# Shaping a nanobody against a DUF4911 protein

A lone histidine sits one residue from the end of the target, a DUF4911 domain-containing protein from Thermodesulfobacteriota, beside a surface of helix and strand. All structures and outcomes here come from computer prediction, with nothing measured in a laboratory.

Target sequence: MTNLPSDQNRCCRALYLRIAPARIGLLKFLLEGYDNLAVLSTDEARSGCVRLLVPRSRYQELMRFLTAIAGKLHA

Starting nanobody: QVQLVESGGGLVQAGGSLRLSCAASESIDSFLSMGWFRQAPGPEREFVATIFRGGVLSYYRNSVKGRFTISRDNAKNTVYLQMNNMKPEDTAVYYCAAITGPGGVEESDVRYWGQGTQVTVSS

Backbone model:
């Protein structure tokens, strides 16, 4: 293990997203259908600010997933 | 070869605001995402914000969420970073980044870099 910052950064990574508020439910549904790849929590629902918590070992998988579904999230 | 040109950097007092612009030499729809990284004194560029093609989804570094907003204007081939409530720790050279594959929050995800623009926040 090299270059280990906080405990949160060692096992999990938080990704802070801004998404259209109307699309939050769709994102949650898609994540649940993709083996619950990340845990979604709302940080500020009215502005569309959400947090995704993902294991560091699955971070690249999450980024590929978000890239693949970005068009479906379009309002 | 893609060129990215940043502008809008400068000196601002703590609590102040700046808006950075990044103009691309080709359509910004040709990239999967675009973003901003910054480098303070030290060796590493750190992720600041990324916005996906389509504009609906964006990512933020935790220390800037709620203060910074990334946006894009396809007609102008330009990506913006609105920086509000700036703090001395935001002082850095800010680099525009274009990403052609999955990712967007690691320095290694970046395919094309801008030349950088200095942002300095004074007390």
């Amino acid at each position: 293990m090299t270059n280990l910052p906080s405990d949160q950064n060692r096992c999990c990574r938080a990704l802070y997203l801004r998404i259209a508020p109307a699309r939050i439910g769709l994102l949650k549904f898609l994540l649940e259908g993709y083996d619950n790849l990340a845990v979604l929590s709302t940080d500020e629902a009215r502005s569309g600010c959400v947090r995704l918590l993902v294991p560091r070992s699955r971070y690249q998988e999450l980024m590929r997933f978000l890239t693949a579904i970005a068009g479906k999230l379009h309002a | 070869q893609v060129q990215l040109v940043e502008s809008g950097g400068g000196l601002v007092q703590a609590g102040g605001s700046l808006r950075l612009s990044c103009a691309a030499s080709e359509s910004i729809d040709s990239f999967l995402s675009m973003g901003w990284f910054r480098q303070a004194p030290g060796p590493e560029r750190e992720f600041v914000a990324t916005i996906f093609r389509g504009g609906v989804l964006s990512y933020y570094r935790n220390s800037v969420k709620g203060r910074f907003t990334i946006s894009r204007d396809n007609a102008k081939n330009t990506v913006y970073l609105q920086m509000n409530n700036m703090k001395p720790e935001d002082t850095a050279v800010y680099y525009c980044a274009a990403i052609t594959g999955p990712g967007g929050v690691e320095e290694s995800d970046v395919r094309y870099w801008g030349q950088g623009t200095q942002v300095t926040v004074s007390s």

Numbering runs sequentially along each chain, without an antibody scheme. Substitutions are always in the binder, and each step is compared with the reference, the best design up to that point.

1. Phe52→Ser + Leu57→Tyr changes CDR2, whose original contacts are unknown because the starting design has no reliable pose. The pair is predicted to weaken binding. The variant cannot be placed confidently either, so no contact explains the result.

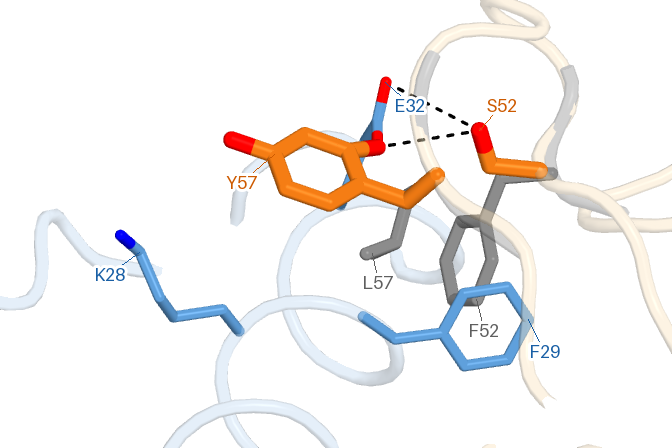
Phe52→Ser and Leu57→Tyr near target Lys28, Phe29 and Glu32, with the old binder overlaid on the new pose (old side chains gray, new orange, target blue). The close-ups each come from a single predicted structure, whose polar contacts are dashed; only those that persist from model to model count as bonds in the text.

2. Ser58→Glu + Glu106→Asn adds a negative charge to CDR2 and removes one from CDR3, at positions with no established partners. The modelled interface deteriorates. The pose stays uncertain, and neither substitution can be singled out.

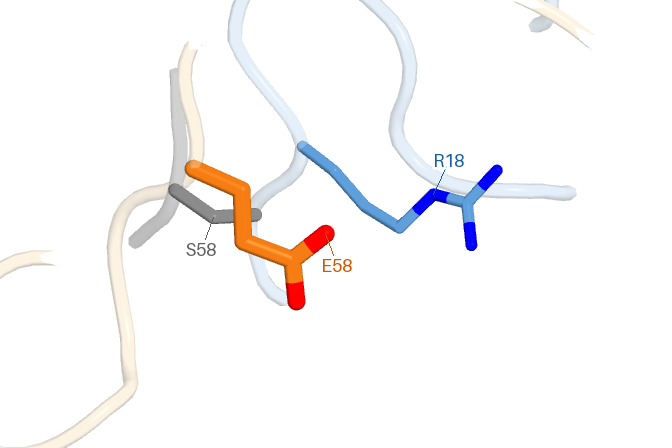
Ser58→Glu with target Arg18.

3. Ser58→Thr adds a methyl group to the same CDR2 serine, whose contacts remain unknown. This is predicted to impair binding. Without a dependable pose, the cause is unclear.

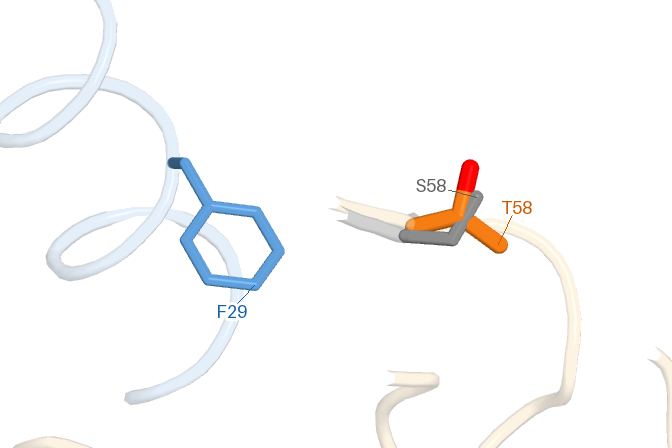
Ser58→Thr near target Phe29, with the old binder overlaid on the new pose.

4. Val56→Tyr replaces a small CDR2 side chain, also without known partners, with an aromatic one. Binding is predicted to strengthen greatly. A confident pose emerges, with Tyr56 against target Leu73 and His74, where its broad ring probably provides an anchor. This design becomes the reference.

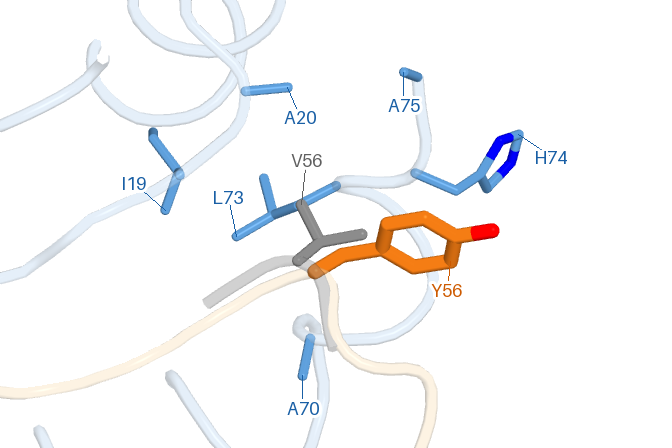
Val56→Tyr among target Ala70, Leu73, His74 and Ala75.

5. Tyr56→Trp enlarges the ring lying against target Leu73 and His74. The substitution is predicted to be damaging. Tryptophan keeps both partners, but binder Tyr60 loses its side-chain contact with target Arg18, suggesting that the extra bulk shifts the neighbouring segment.

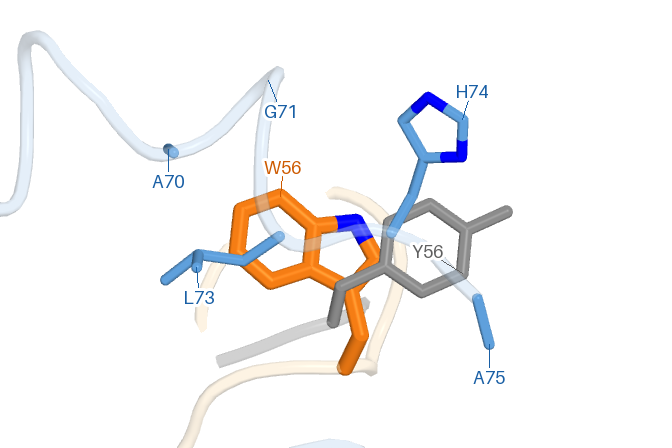
Tyr56→Trp beside target Leu73 and His74.

6. Tyr59→Val + Gly101→Arg alters a CDR2 tyrosine touching target Leu15, Leu17, Met63 and Leu66, and a CDR3 glycine with no consistent partner. The modelled interface improves greatly. Val59 reaches only Leu15 and Leu17, and Arg101 finds no stable contact, but binder Phe52 and Leu57 now meet target Leu66, while binder Glu106 meets target Arg13. The smaller residue may let its neighbours settle closer, although this step cannot separate the substitutions. Both enter the reference.

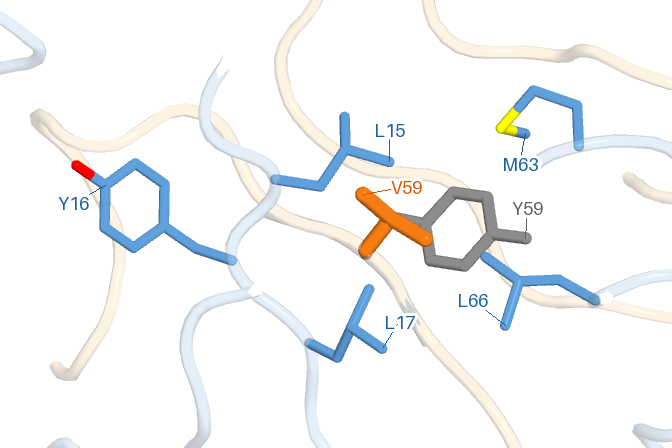
Tyr59→Val facing target Leu15, Leu17, Met63 and Leu66.

7. Phe52→Tyr adds a hydroxyl to a CDR2 ring resting on target Met63, Leu66, Thr67 and Ala70. The prediction is weaker binding. Tyr52 retains only Thr67 and Ala70, and binder Glu106 leaves target Arg13. A polar tip probably fits poorly against this largely nonpolar helix face.

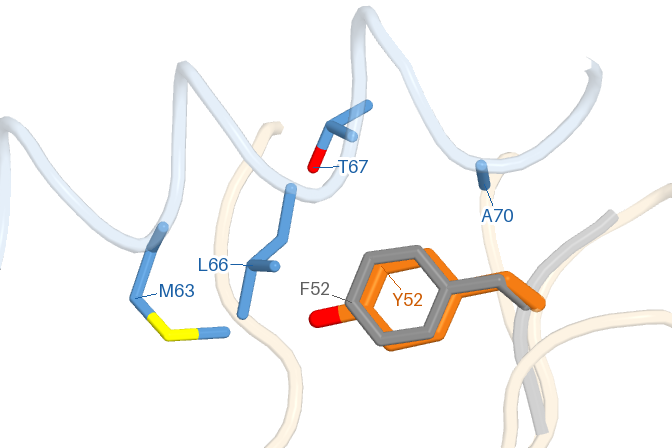
Phe52→Tyr against target Met63, Leu66, Thr67 and Ala70.

8. Leu32→Phe enlarges a CDR1 residue that touches target Thr67. It is predicted to impair binding severely. The ring adds target Met63, and contacts appear elsewhere with target Arg13, Asp43 and Tyr59. However, binder Tyr56, Leu57 and Glu106 lose touch with target Leu73, Ala70 and Arg13, respectively. The bulk may pry CDR2 from its preferred position.

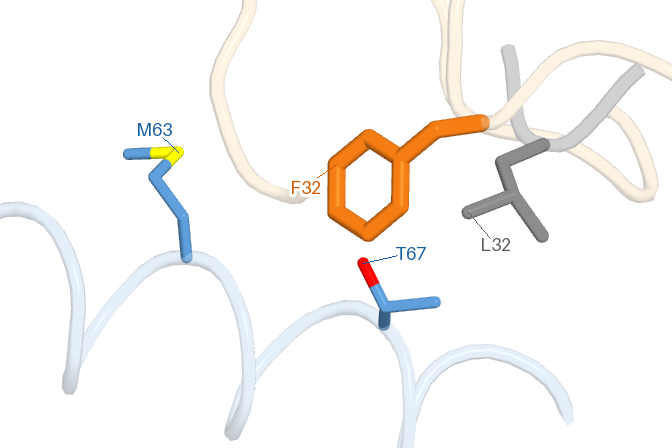
Leu32→Phe beside target Met63 and Thr67.

9. Tyr56→Val restores the original residue in place of the ring touching target Leu73 and His74. The modelled interface deteriorates sharply. Valine reaches both, but presumably covers them less well, and binder Leu57 loses target Ala70. The same partners need not mean the same fit.

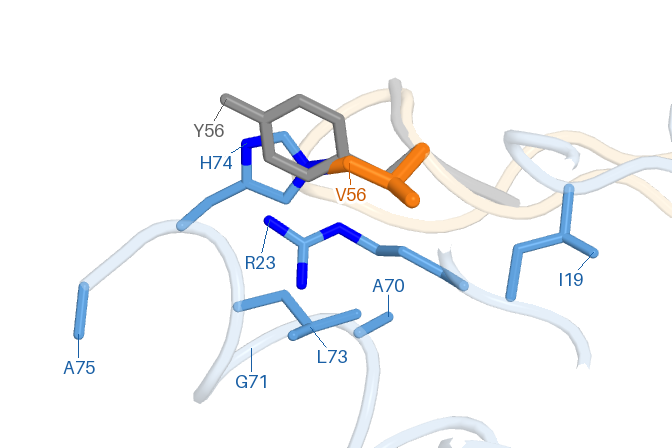
Tyr56→Val near target Ala70, Leu73 and His74.

10. Gly103→Tyr + Val105→Ile changes CDR3, where the glycine grazes target Met63 and the valine contacts target Leu15 and Tyr59. Together they are predicted to be damaging. Tyr103 makes a backbone hydrogen bond with target Gln60, Ile105 adds Met63, and binder Asn62 and Pro102 gain contacts with target Tyr16 and Thr67. These gains may not offset the separation of binder Tyr56 from target Leu73 and of binder Glu106 from target Arg13.

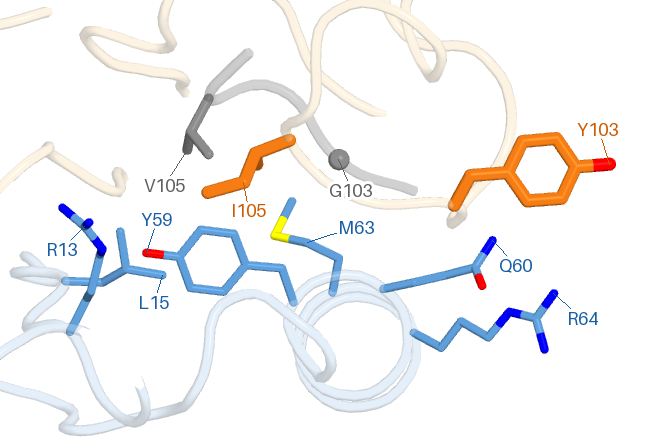
Gly103→Tyr and Val105→Ile near target Leu15, Tyr59, Gln60 and Met63.

11. Val59→Tyr reverses the earlier substitution at the residue touching target Leu15 and Leu17, leaving binder Arg101 in place. Predicted binding weakens greatly. Tyrosine regains target Met63 and Leu66, but binder Leu57 loses Leu66, and the contacts with target Leu73 and Arg13 lost in step 10 go again. This isolates the value of valine over tyrosine, whose ring probably crowds the space between target strand and helix.

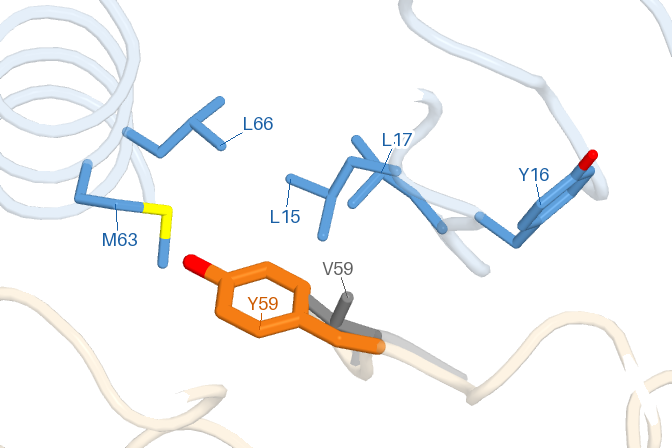
Val59→Tyr facing target Leu15, Leu17, Met63 and Leu66.

12. Val59→Ile lengthens that same side chain, next to target Leu15 and Leu17, by one carbon. The change is predicted to be advantageous. Ile59 keeps only Leu17, and binder Glu106 slips from target Arg13, so the contacts do not explain the gain. Isoleucine may simply fill the space better without a ring's bulk. It joins the reference.

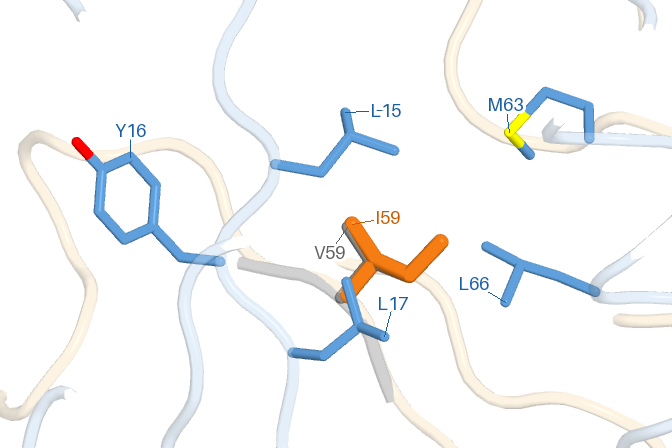
Val59→Ile near target Leu15, Leu17 and Met63.

13. Leu57→Ile + Pro102→Glu + Gly103→Gln spans CDR2 and CDR3. The leucine touches target Leu17 and Leu66, the proline touches target Arg64 and Thr67, and the glycine skims target Met63. The combination is predicted to improve binding. Ile57 extends its reach to target Ala70 and Leu73, Glu102 forms a salt bridge with Arg64, and Gln103 lies against Met63. Binder Tyr56 adds target Gly71, while CDR3 loses side-chain packing with target Tyr59. Better nonpolar fit and charge pairing could both contribute, and all three substitutions are carried forward.

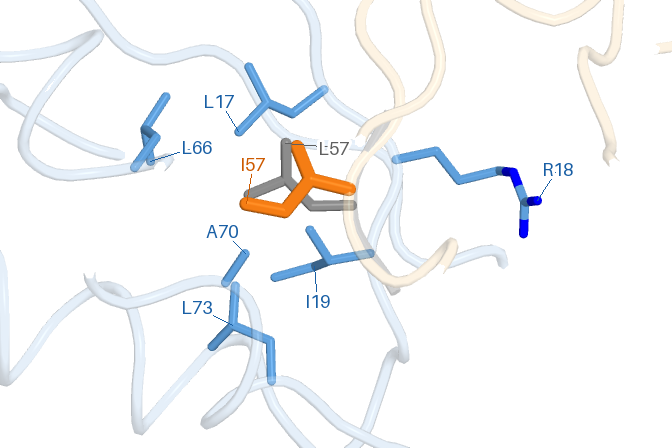
Leu57→Ile among target Leu17, Leu66, Ala70 and Leu73.

14. Phe52→Thr + Ser58→Glu + Val105→Phe replaces the ring on target Leu66 and Thr67, a serine sharing a backbone hydrogen bond with target Arg18, and a valine whose backbone bonds to target Tyr59. The set is predicted to be highly damaging. Glu58 keeps its bond and adds a salt bridge with Arg18, but Thr52 touches only target Ala70, and Phe105 trades its bond for target Met63. Binder Tyr56, Glu102 and Gln103 also lose Leu73, Arg64 and Met63. Disrupted helix contacts probably outweigh the new charge pair, though no single substitution can be blamed.

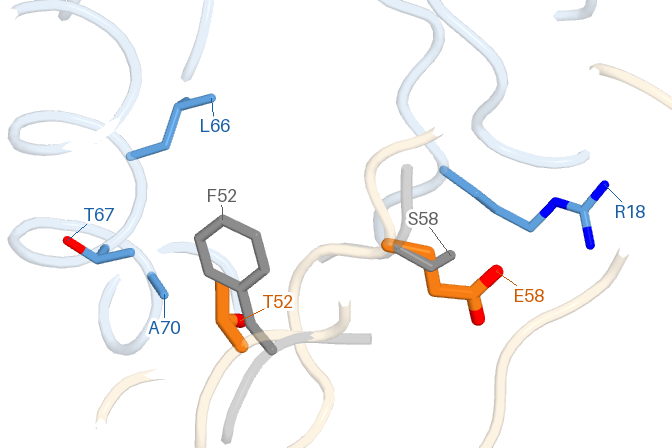
Phe52→Thr and Ser58→Glu with target Arg18, Leu66, Thr67 and Ala70.

15. Ser58→Gly removes the side chain from the residue whose backbone pairs with target Arg18. The modelled interface deteriorates greatly. That bond survives, but binder Ile57 shifts from target Leu66 toward Ile19, and binder Val105 loses its bond to target Tyr59. Glycine may loosen the strand. Since threonine also fared worse in step 3, serine's particular size and shape may matter.

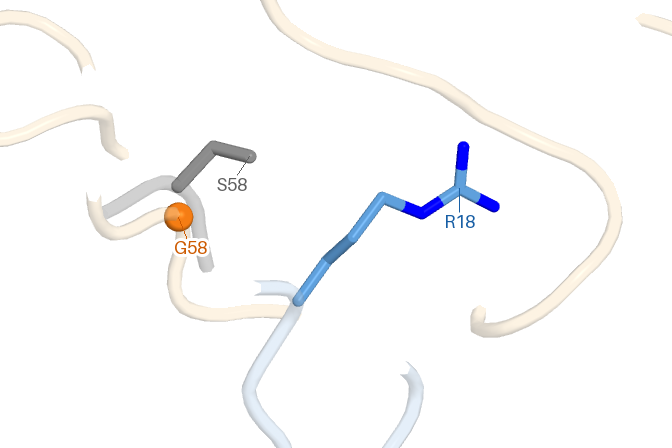
Ser58→Gly opposite target Arg18.

16. Tyr56→Ile puts a branched aliphatic residue where the ring meets target Gly71, Leu73 and His74. Binding is predicted to be much weaker. Ile56 touches Leu73 and target Arg23, while binder Ile57 loses target Leu66 and Leu73 despite gaining Ile19. Taken with valine and tryptophan, this suggests a preference for a flat ring of moderate size.

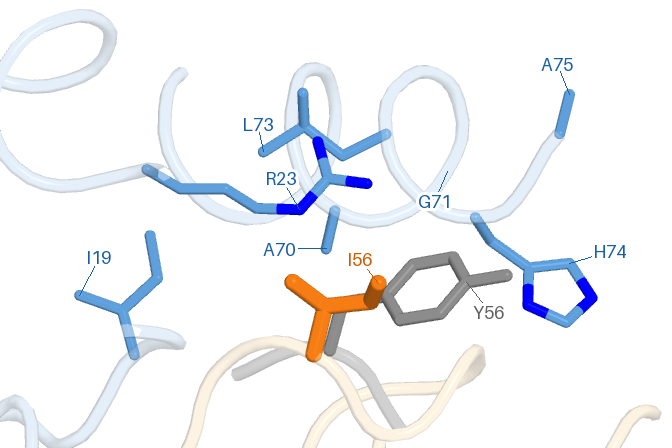
Tyr56→Ile near target Arg23, Gly71, Leu73 and His74.

17. Gly104→Ser adds a small side chain to a CDR3 residue that only brushes target Tyr59 and Met63. It is predicted to be tolerated, leaving binding about the same. Serine is just as marginal a contact, which likely explains the neutral result. The reference keeps glycine.

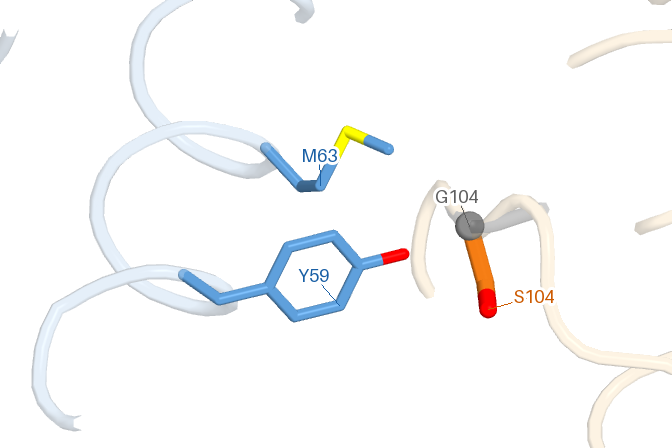
Gly104→Ser near target Tyr59 and Met63.

The best design is the one from step 13, carrying Val56→Tyr + Leu57→Ile + Tyr59→Ile + Gly101→Arg + Pro102→Glu + Gly103→Gln. It has a confidently modelled interface and is predicted to bind far better than the start.

Final nanobody: QVQLVESGGGLVQAGGSLRLSCAASESIDSFLSMGWFRQAPGPEREFVATIFRGGYISIYRNSVKGRFTISRDNAKNTVYLQMNNMKPEDTAVYYCAAITREQGVEESDVRYWGQGTQVTVSS

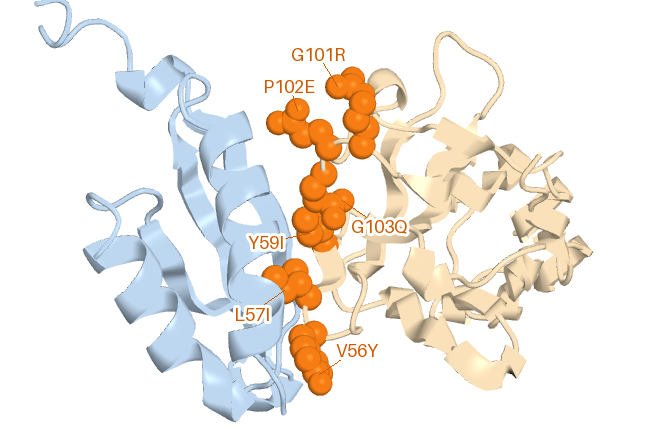
The final complex, with the target pale blue, the binder pale orange and side chains that differ from the start as orange spheres.

The predictions favor a binder whose CDR2 covers the target's nonpolar strand and helix. That means tyrosine at binder position 56 for target Gly71, Leu73 and His74, phenylalanine at 52 for Leu66 and Thr67, and compact aliphatic residues at 57 and 59 around Leu17, Met63 and Leu66. Binder Ser58 and framework Tyr60 pair through their backbones with target Arg18 and Tyr16.

Around this core, binder Glu102, Glu106 and Lys65 form salt bridges with target Arg64, Arg13 and Asp43, although none was tested alone. The predictions disfavor tyrosine at binder positions 52 and 59, phenylalanine at 32, and every replacement tried for Tyr56 or Ser58. Above all, they argue against extra bulk that gains local contacts while displacing CDR2.